Researcher: The surface this minibinder covers on its target, a GCN5 family acetyltransferase from Alteromonadaceae, takes in a helix, part of a strand and neighbouring loops. The binder has 64 residues.

The target sequence is MHIGNSARLSYHYVTEKDVEFLWELDQDEAVMRYINGGKPSSREDIRHIFIPRVQAFSNPALGWGLWRVEVTESRDSIGWILVRPFGFFTHSPETDNIELGWRFKRSSWGQGFATEAAKTVKDSLYLTGIDKFSAIANPANKASIKVMKNLGMTFSHELEYKDNLFHENVVVYAT

The starting binder is MKTISELVDEYWENRDSDGMIRGTIFADIMRFPQTPEESKLLKEIFKSGDEEAYKKLKELLKKR

Predicted starting complex, target first:
Amino acid sequence: MHIGNSARLSYHYVTEKDVEFLWELDQDEAVMRYINGGKPSSREDIRHIFIPRVQAFSNPALGWGLWRVEVTESRDSIGWILVRPFGFFTHSPETDNIELGWRFKRSSWGQGFATEAAKTVKDSLYLTGIDKFSAIANPANKASIKVMKNLGMTFSHELEYKDNLFHENVVVYAT
Amino acid sequence: MKTISELVDEYWENRDSDGMIRGTIFADIMRFPQTPEESKLLKEIFKSGDEEAYKKLKELLKKR
């Protein structure tokens, strides 16, 4: 699957070759606040935990994986969009309900990039026949929830999210 | 190379395993072409562990 450029952004399917970008993104305590309480990721964590989890749900033909977001003019990599079946690591994955997620460098915040990127990815998936999208966040993560609302998502329910790495209460927004 | 039928059996046997094991089998199944009926049954198996959907899918795959 290919995702065409949006007004300011280009999209690149993430592979294991993106270790340095993924590591750079996760160095900022503000970026990681609602992930692990603000702890920077080591390169070893990226290589041996994060990338294997991404590879588990990666399917380039279906567009499942991470999409690295690049500012087209400057070629700066600023974040990624996550695409996977909702509940992929749980006992009840949903192939017809696509989870969208995002993580962006602090330097890129406040410019509408997360919304532009997530909408572009969502619209590309919609053209392939997907018509239900969901996102989750810590209830306190108001910036992420604002992006969900900008994508046309509404509050669905609260969830005790649990898989082999995470156990936390989240809000679910959905289209 | 495993067939979709063998992967469906693996998924069923591992439906209570950890998310990496179960998720890897699920992802491998999704790399195969599926008819609309097969997709519907797979959704029921994945989402709810529906044993009747599993049995129906196994019968359908035998005809392949």
């Amino acid at each position: 699957m290919h995702i065409g450029n949006s007004a300011r952004l280009s999209y690149h399917y993430v592979t294991e070759k993106d270790v340095e970008f993924l590591w750079e993104l996760d160095q900022d305590e503000a970026v990681m606040r609602y992930i692990n309480g603000g702890k920077p990721s080591s390169r070893e964590d990226i290589r041996h935990i994060f990338i294997p989890r991404v590879q588990a749900f990666s399917n380039p033909a279906l567009g499942w994986g991470l999409w690295r977001v690049e500012v087209t003019e400057s070629r700066d990599s600023i974040g990624w969009i996550l695409v996977r079946p909702f509940g992929f690591f749980t006992h009840s994955p949903e192939t017809d309900n696509i989870e969208l997620g995002w993580r962006f460098k602090r330097s890129s915040w406040g410019q509408g990039f997360a919304t532009e990127a997530a909408k572009t990815v969502k619209d590309s998936l919609y053209l392939t026949g997907i018509d239900k999208f969901s996102a989750i966040a810590n209830p306190a993560n108001k910036a992420s929830i604002k992006v969900m609302k900008n994508l046309g998502m509404t509050f669905s329910h609260e969830l005790e999210y649990k898989d082999n790495l995470f156990h936390e209460n989240v809000v679910v927004y959905a289209t | 190379m495993k067939t979709i039928s063998e992967l469906v059996d693996e998924y069923w046997e591992n439906r209570d395993s950890d998310g990496m094991i179960r998720g890897t089998i699920f992802a491998d199944i999704m790399r195969f072409p599926q008819t609309p009926e097969e997709s519907k049954l797979l959704k029921e198996i994945f989402k709810s562990g529906d044993e009747e959907a599993y049995k129906k899918l196994k019968e359908l795959l035998k005809k392949r």

How do they meet?

Modeller: The binder's second helix lies against the target around A56, W64 and F88, while its third helix meets the target loop from S92 to D96. All structures and binding effects here are computed, not measured. Each mutant is built on and compared with the current lead, initially the starting binder.

Researcher: What does K43H do in the third helix?

Modeller: Predicted binding is about the same, so K43 stays. The lysine rests against target D96, whereas histidine hydrogen-bonds to target T95. One modest interaction seems to replace another.

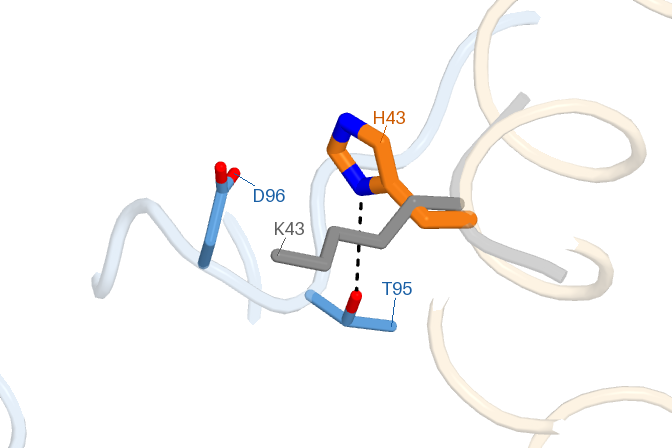
K43H beside target T95 and D96, with the old side chain gray, the new one orange and target residues blue. In every panel, a dashed line is a polar contact in that particular model; the description keeps to bonds found in a majority of the models.

Researcher: And A27L, in the second helix?

Modeller: It scores below the current lead. Alanine sits against target F88, and with leucine the binder has no reliable modelled placement. The larger side chain may not fit there.

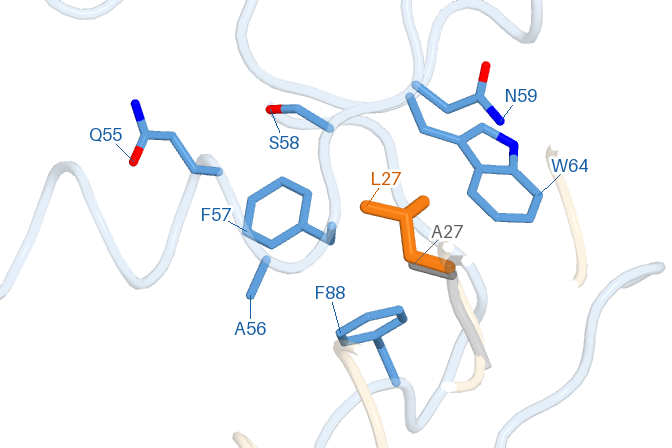
A27L with target residues including A56, W64 and F88.

Researcher: What about G23V, a turn earlier?

Modeller: Computed binding goes down. Glycine only grazes target A56 and F88, and the valine mutant's position on the target is uncertain. Having no side chain here probably lets the helix approach closely.

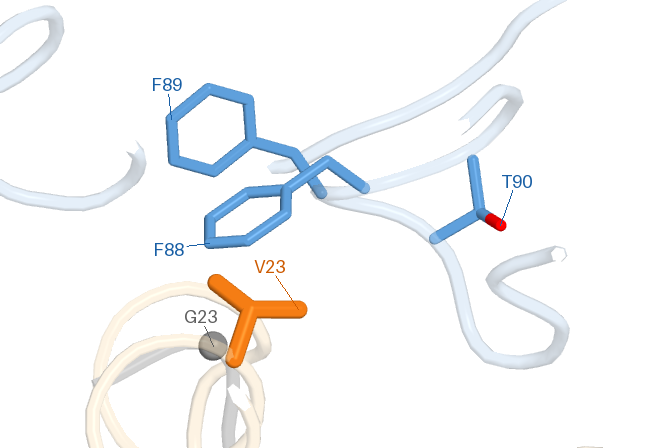
G23V near target F88, F89 and T90.

Researcher: How does L42F fare?

Modeller: It comes out about level in the prediction and is not kept. Neither leucine nor phenylalanine at this third-helix position touches the target consistently, which may be why the ring makes little difference.

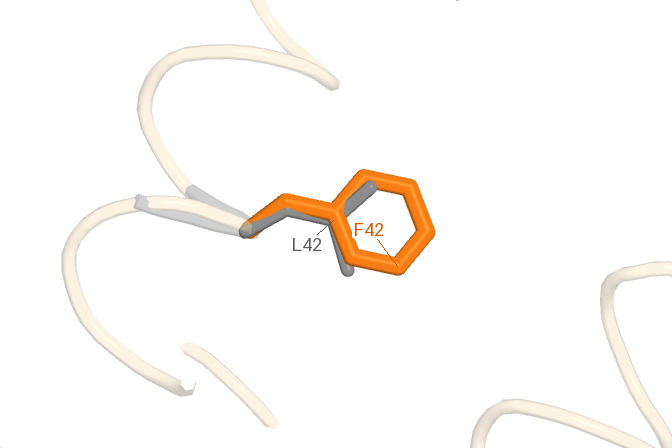
L42F, with no target residue close enough to draw.

Researcher: And F46I, further along that helix?

Modeller: Predicted binding is weaker. Phenylalanine leans on target T95, while the isoleucine mutant gives no dependable bound structure. A shorter, branched side chain may fail to reach the loop as the ring does.

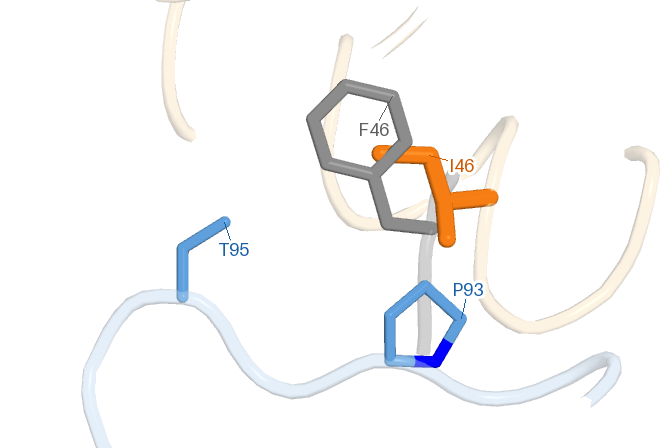
F46I beside target P93 and T95.

Researcher: What happens with I25L in the second helix?

Modeller: It brings a large predicted gain and becomes the current lead. Neither residue has a steady contact with the target, so contacts do not explain it. Leucine generally suits helices better than isoleucine, which branches next to the backbone, so it might stabilize the binding helix.

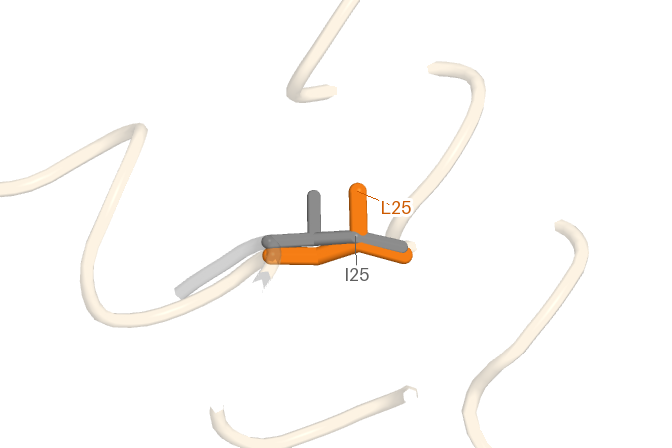
I25L, with no target residue within drawing distance.

Researcher: With L25 in place, what does R31H do?

Modeller: Computed binding falls sharply. This second-helix arginine hydrogen-bonds to the backbone of target S58, and the histidine mutant cannot be placed with confidence. Histidine is shorter and mostly uncharged, so lost reach or charge could be responsible.

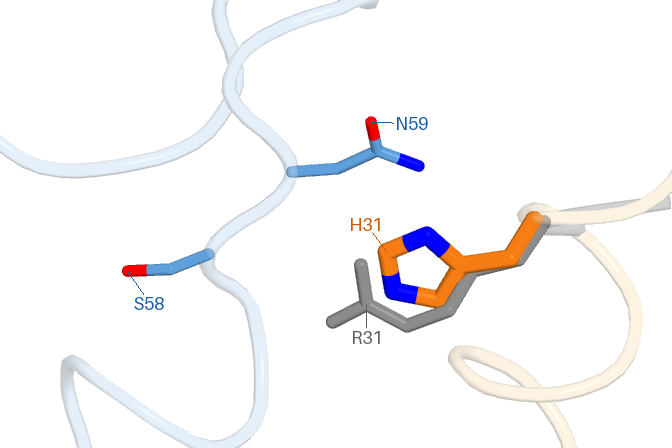
R31H near target S58 and N59.

Researcher: What about M20K, in the same helix?

Modeller: It scores far below the current lead. Methionine nestles against target R53, A56 and F89, while lysine leaves the binding arrangement unresolved. A positive charge is plausibly unwelcome on a largely nonpolar patch beside an arginine.

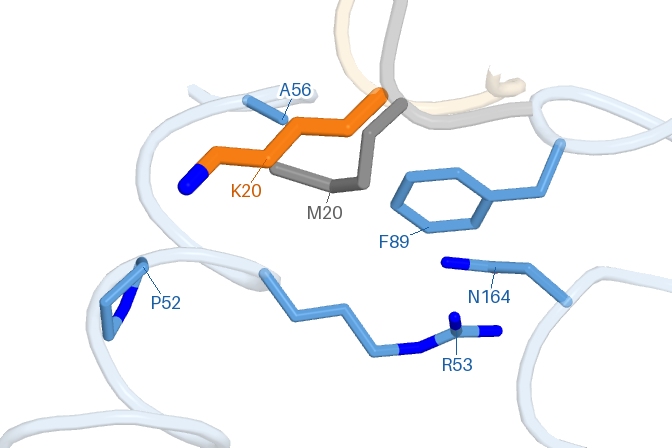
M20K among target P52, R53, A56, F89 and N164.

Researcher: And R22K, two residues along?

Modeller: That is a large predicted loss. Arginine hydrogen-bonds to the backbone of target F89 and T90, and both bonds to and lies against target H91. The lysine mutant has no trustworthy pose. Since the charge is preserved, the loop likely favors arginine's flat end group, which donates hydrogen bonds in several directions.

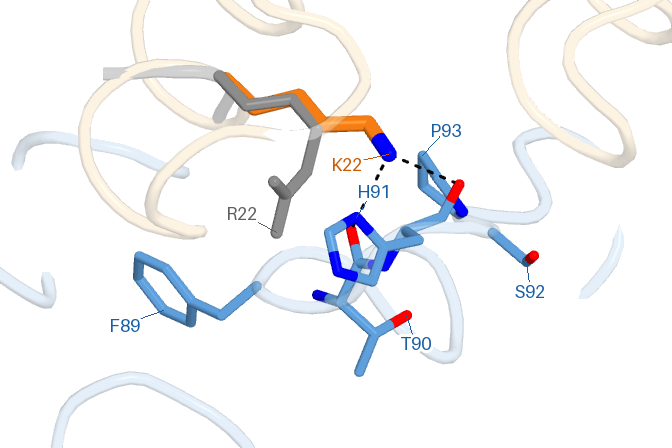
R22K along the target loop from F89 to P93.

Researcher: How does K47M compare, in the third helix?

Modeller: It comes out behind in the prediction. Methionine keeps the backbone hydrogen bond to target S92 and the contact with target E94, but cannot form lysine's salt bridge to E94. That missing charge pair is the likely cost.

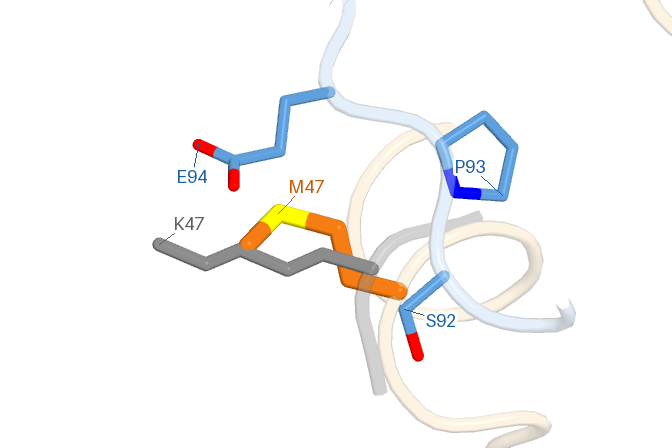
K47M beside target S92, P93 and E94.

Researcher: What does A27T give?

Modeller: Predicted binding is much stronger, and the current lead now carries I25L/A27T. Where alanine touches target F88, threonine hydrogen-bonds to the backbone of target A56. Binder M20 also picks up a contact with target P52. Taken with A27L, this suggests a tight site that accepts a small side chain and rewards a hydroxyl.

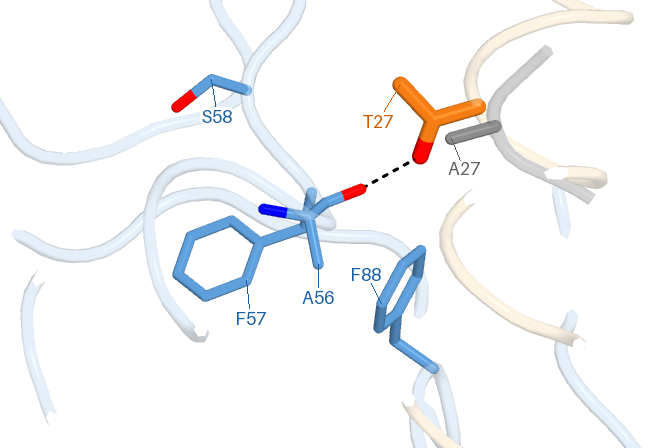
A27T with target A56, F57, S58 and F88.

Researcher: And R31Y on that background?

Modeller: It falls far behind in the prediction. Tyrosine keeps the hydrogen bond to the backbone of target S58 and adds contact with target N59, so the contacts do not account for the loss. Both histidine and tyrosine fare badly here, hinting that arginine's charge or flexibility matters.

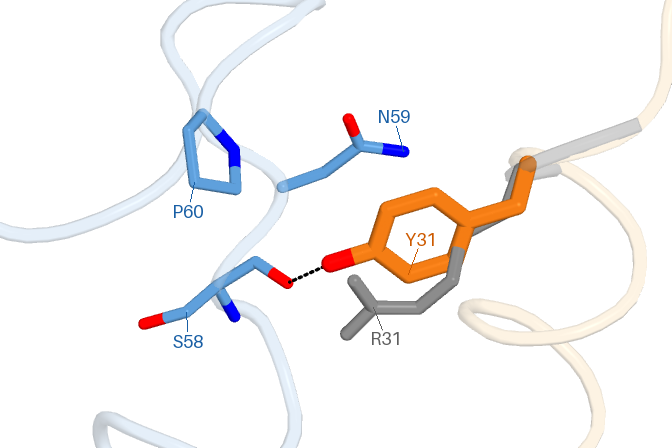
R31Y near target S58, N59 and P60.

Researcher: What is the effect of M20V?

Modeller: Computed binding goes down. Methionine lies against target P52, R53, A56 and F89, all of which valine merely brushes. A hydrogen bond appears between binder D18 and target N164, but apparently does not make up for valine's short reach.

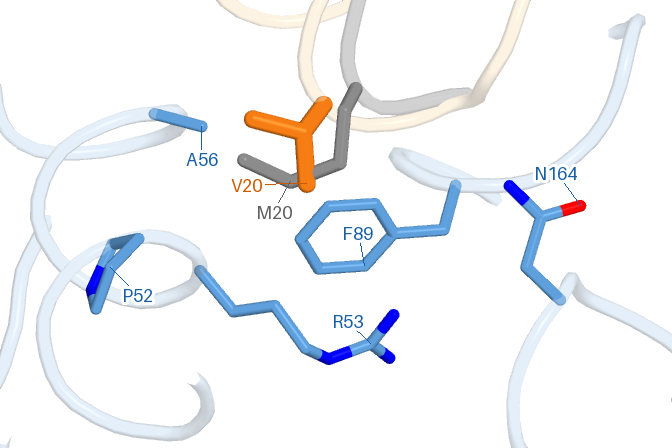
M20V among target P52, R53, A56, F89 and N164.

Researcher: How about F26W, in the second helix?

Modeller: Predicted binding is far weaker. Phenylalanine fits among target W64, P85, F88, P93 and T95, and no convincing complex emerges with tryptophan. Its double ring is probably too bulky for that space.

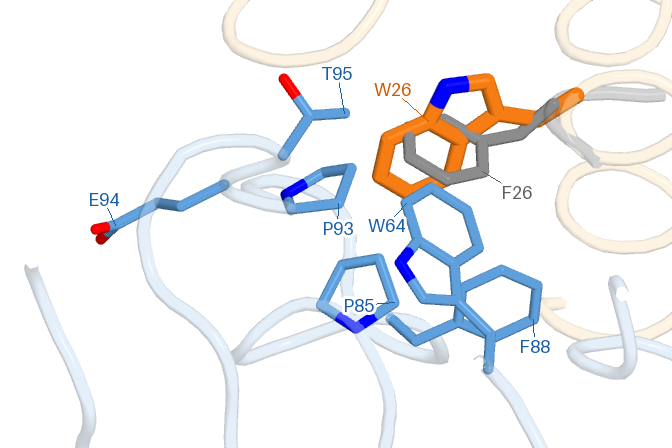
F26W with target residues including W64, F88 and P93.

Researcher: And F26I?

Modeller: It scores above the current lead and is carried forward. Of phenylalanine's partners, isoleucine keeps only target P93. Binder M30 gains contact with target L62 and loses target T95, and binder K43 loses a salt bridge to target D96. The contacts alone do not explain the gain, though a smaller nonpolar residue may let the helix settle more comfortably.

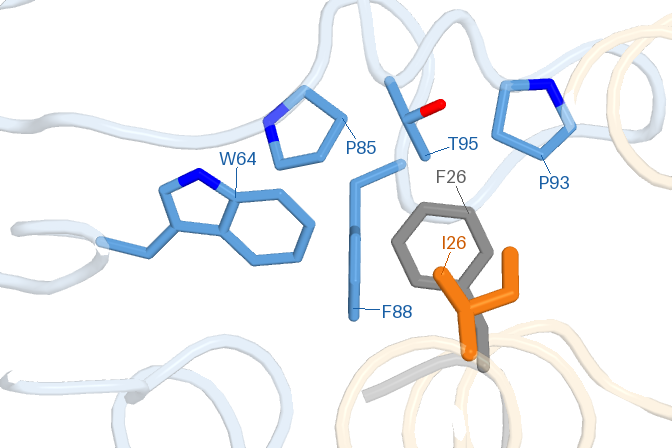
F26I with target W64, P85, F88, P93 and T95.

Researcher: With T27 and I26 now present, what does M20K do?

Modeller: It is a predicted loss, so methionine stays. Lysine retains contact with target P52 and F89 but gives up R53 and A56. Its hydrocarbon stem may partly imitate methionine while its charged tip avoids the target's arginine.

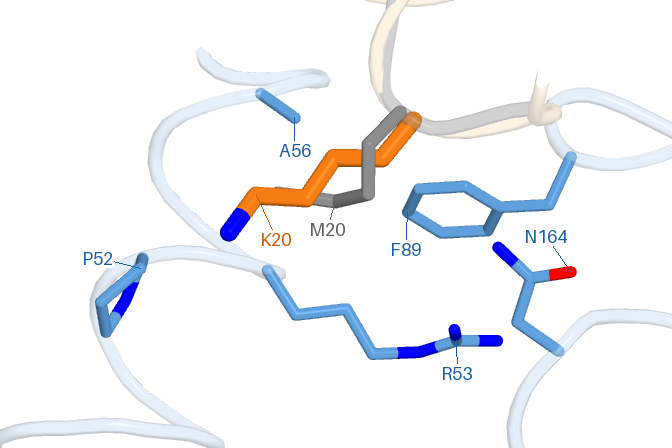
M20K beside target P52, R53, A56, F89 and N164.

Researcher: Which design ranks highest overall?

Modeller: The one with the substitutions I25L/F26I/A27T. Its predicted binding is far stronger than that of the starting binder, and its interface is modelled with confidence.

Its sequence is MKTISELVDEYWENRDSDGMIRGTLITDIMRFPQTPEESKLLKEIFKSGDEEAYKKLKELLKKR

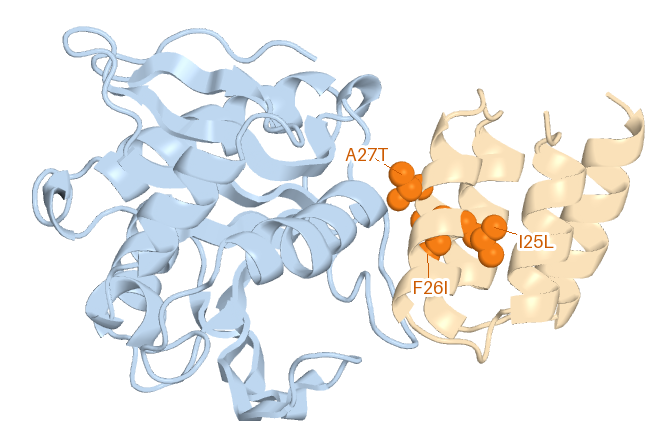
The whole final complex, with the target pale blue, the binder pale orange and the side chains of I25L/F26I/A27T as orange spheres.

Researcher: So what does this target want from a binder?

Modeller: On the binder's second helix, the predictions favor nonpolar side chains of the right size: a long, uncharged M20 across target P52, R53, A56 and F89, and a compact I26 against target P93. Binder M30, never varied, lies on target L62 and W64. They also favor hydrogen bonds to the target's backbone, from binder T27 to A56 and from binder R22 to T90, with that arginine also resting on target H91. Leucine is preferred at binder position 25 and arginine at 31, although neither is among the final interface contacts.

On the third helix, the predictions favor an aromatic F46 against target T95 and a lysine at 47 beside target S92 and E94, though its salt bridge is absent from the final model. Binder positions 42 and 43 tolerate the substitutions tried. What the predictions advise against is extra bulk at 23, tryptophan at 26 or leucine at 27, a short or positively charged residue at 20, and replacing the arginine at either 22 or 31.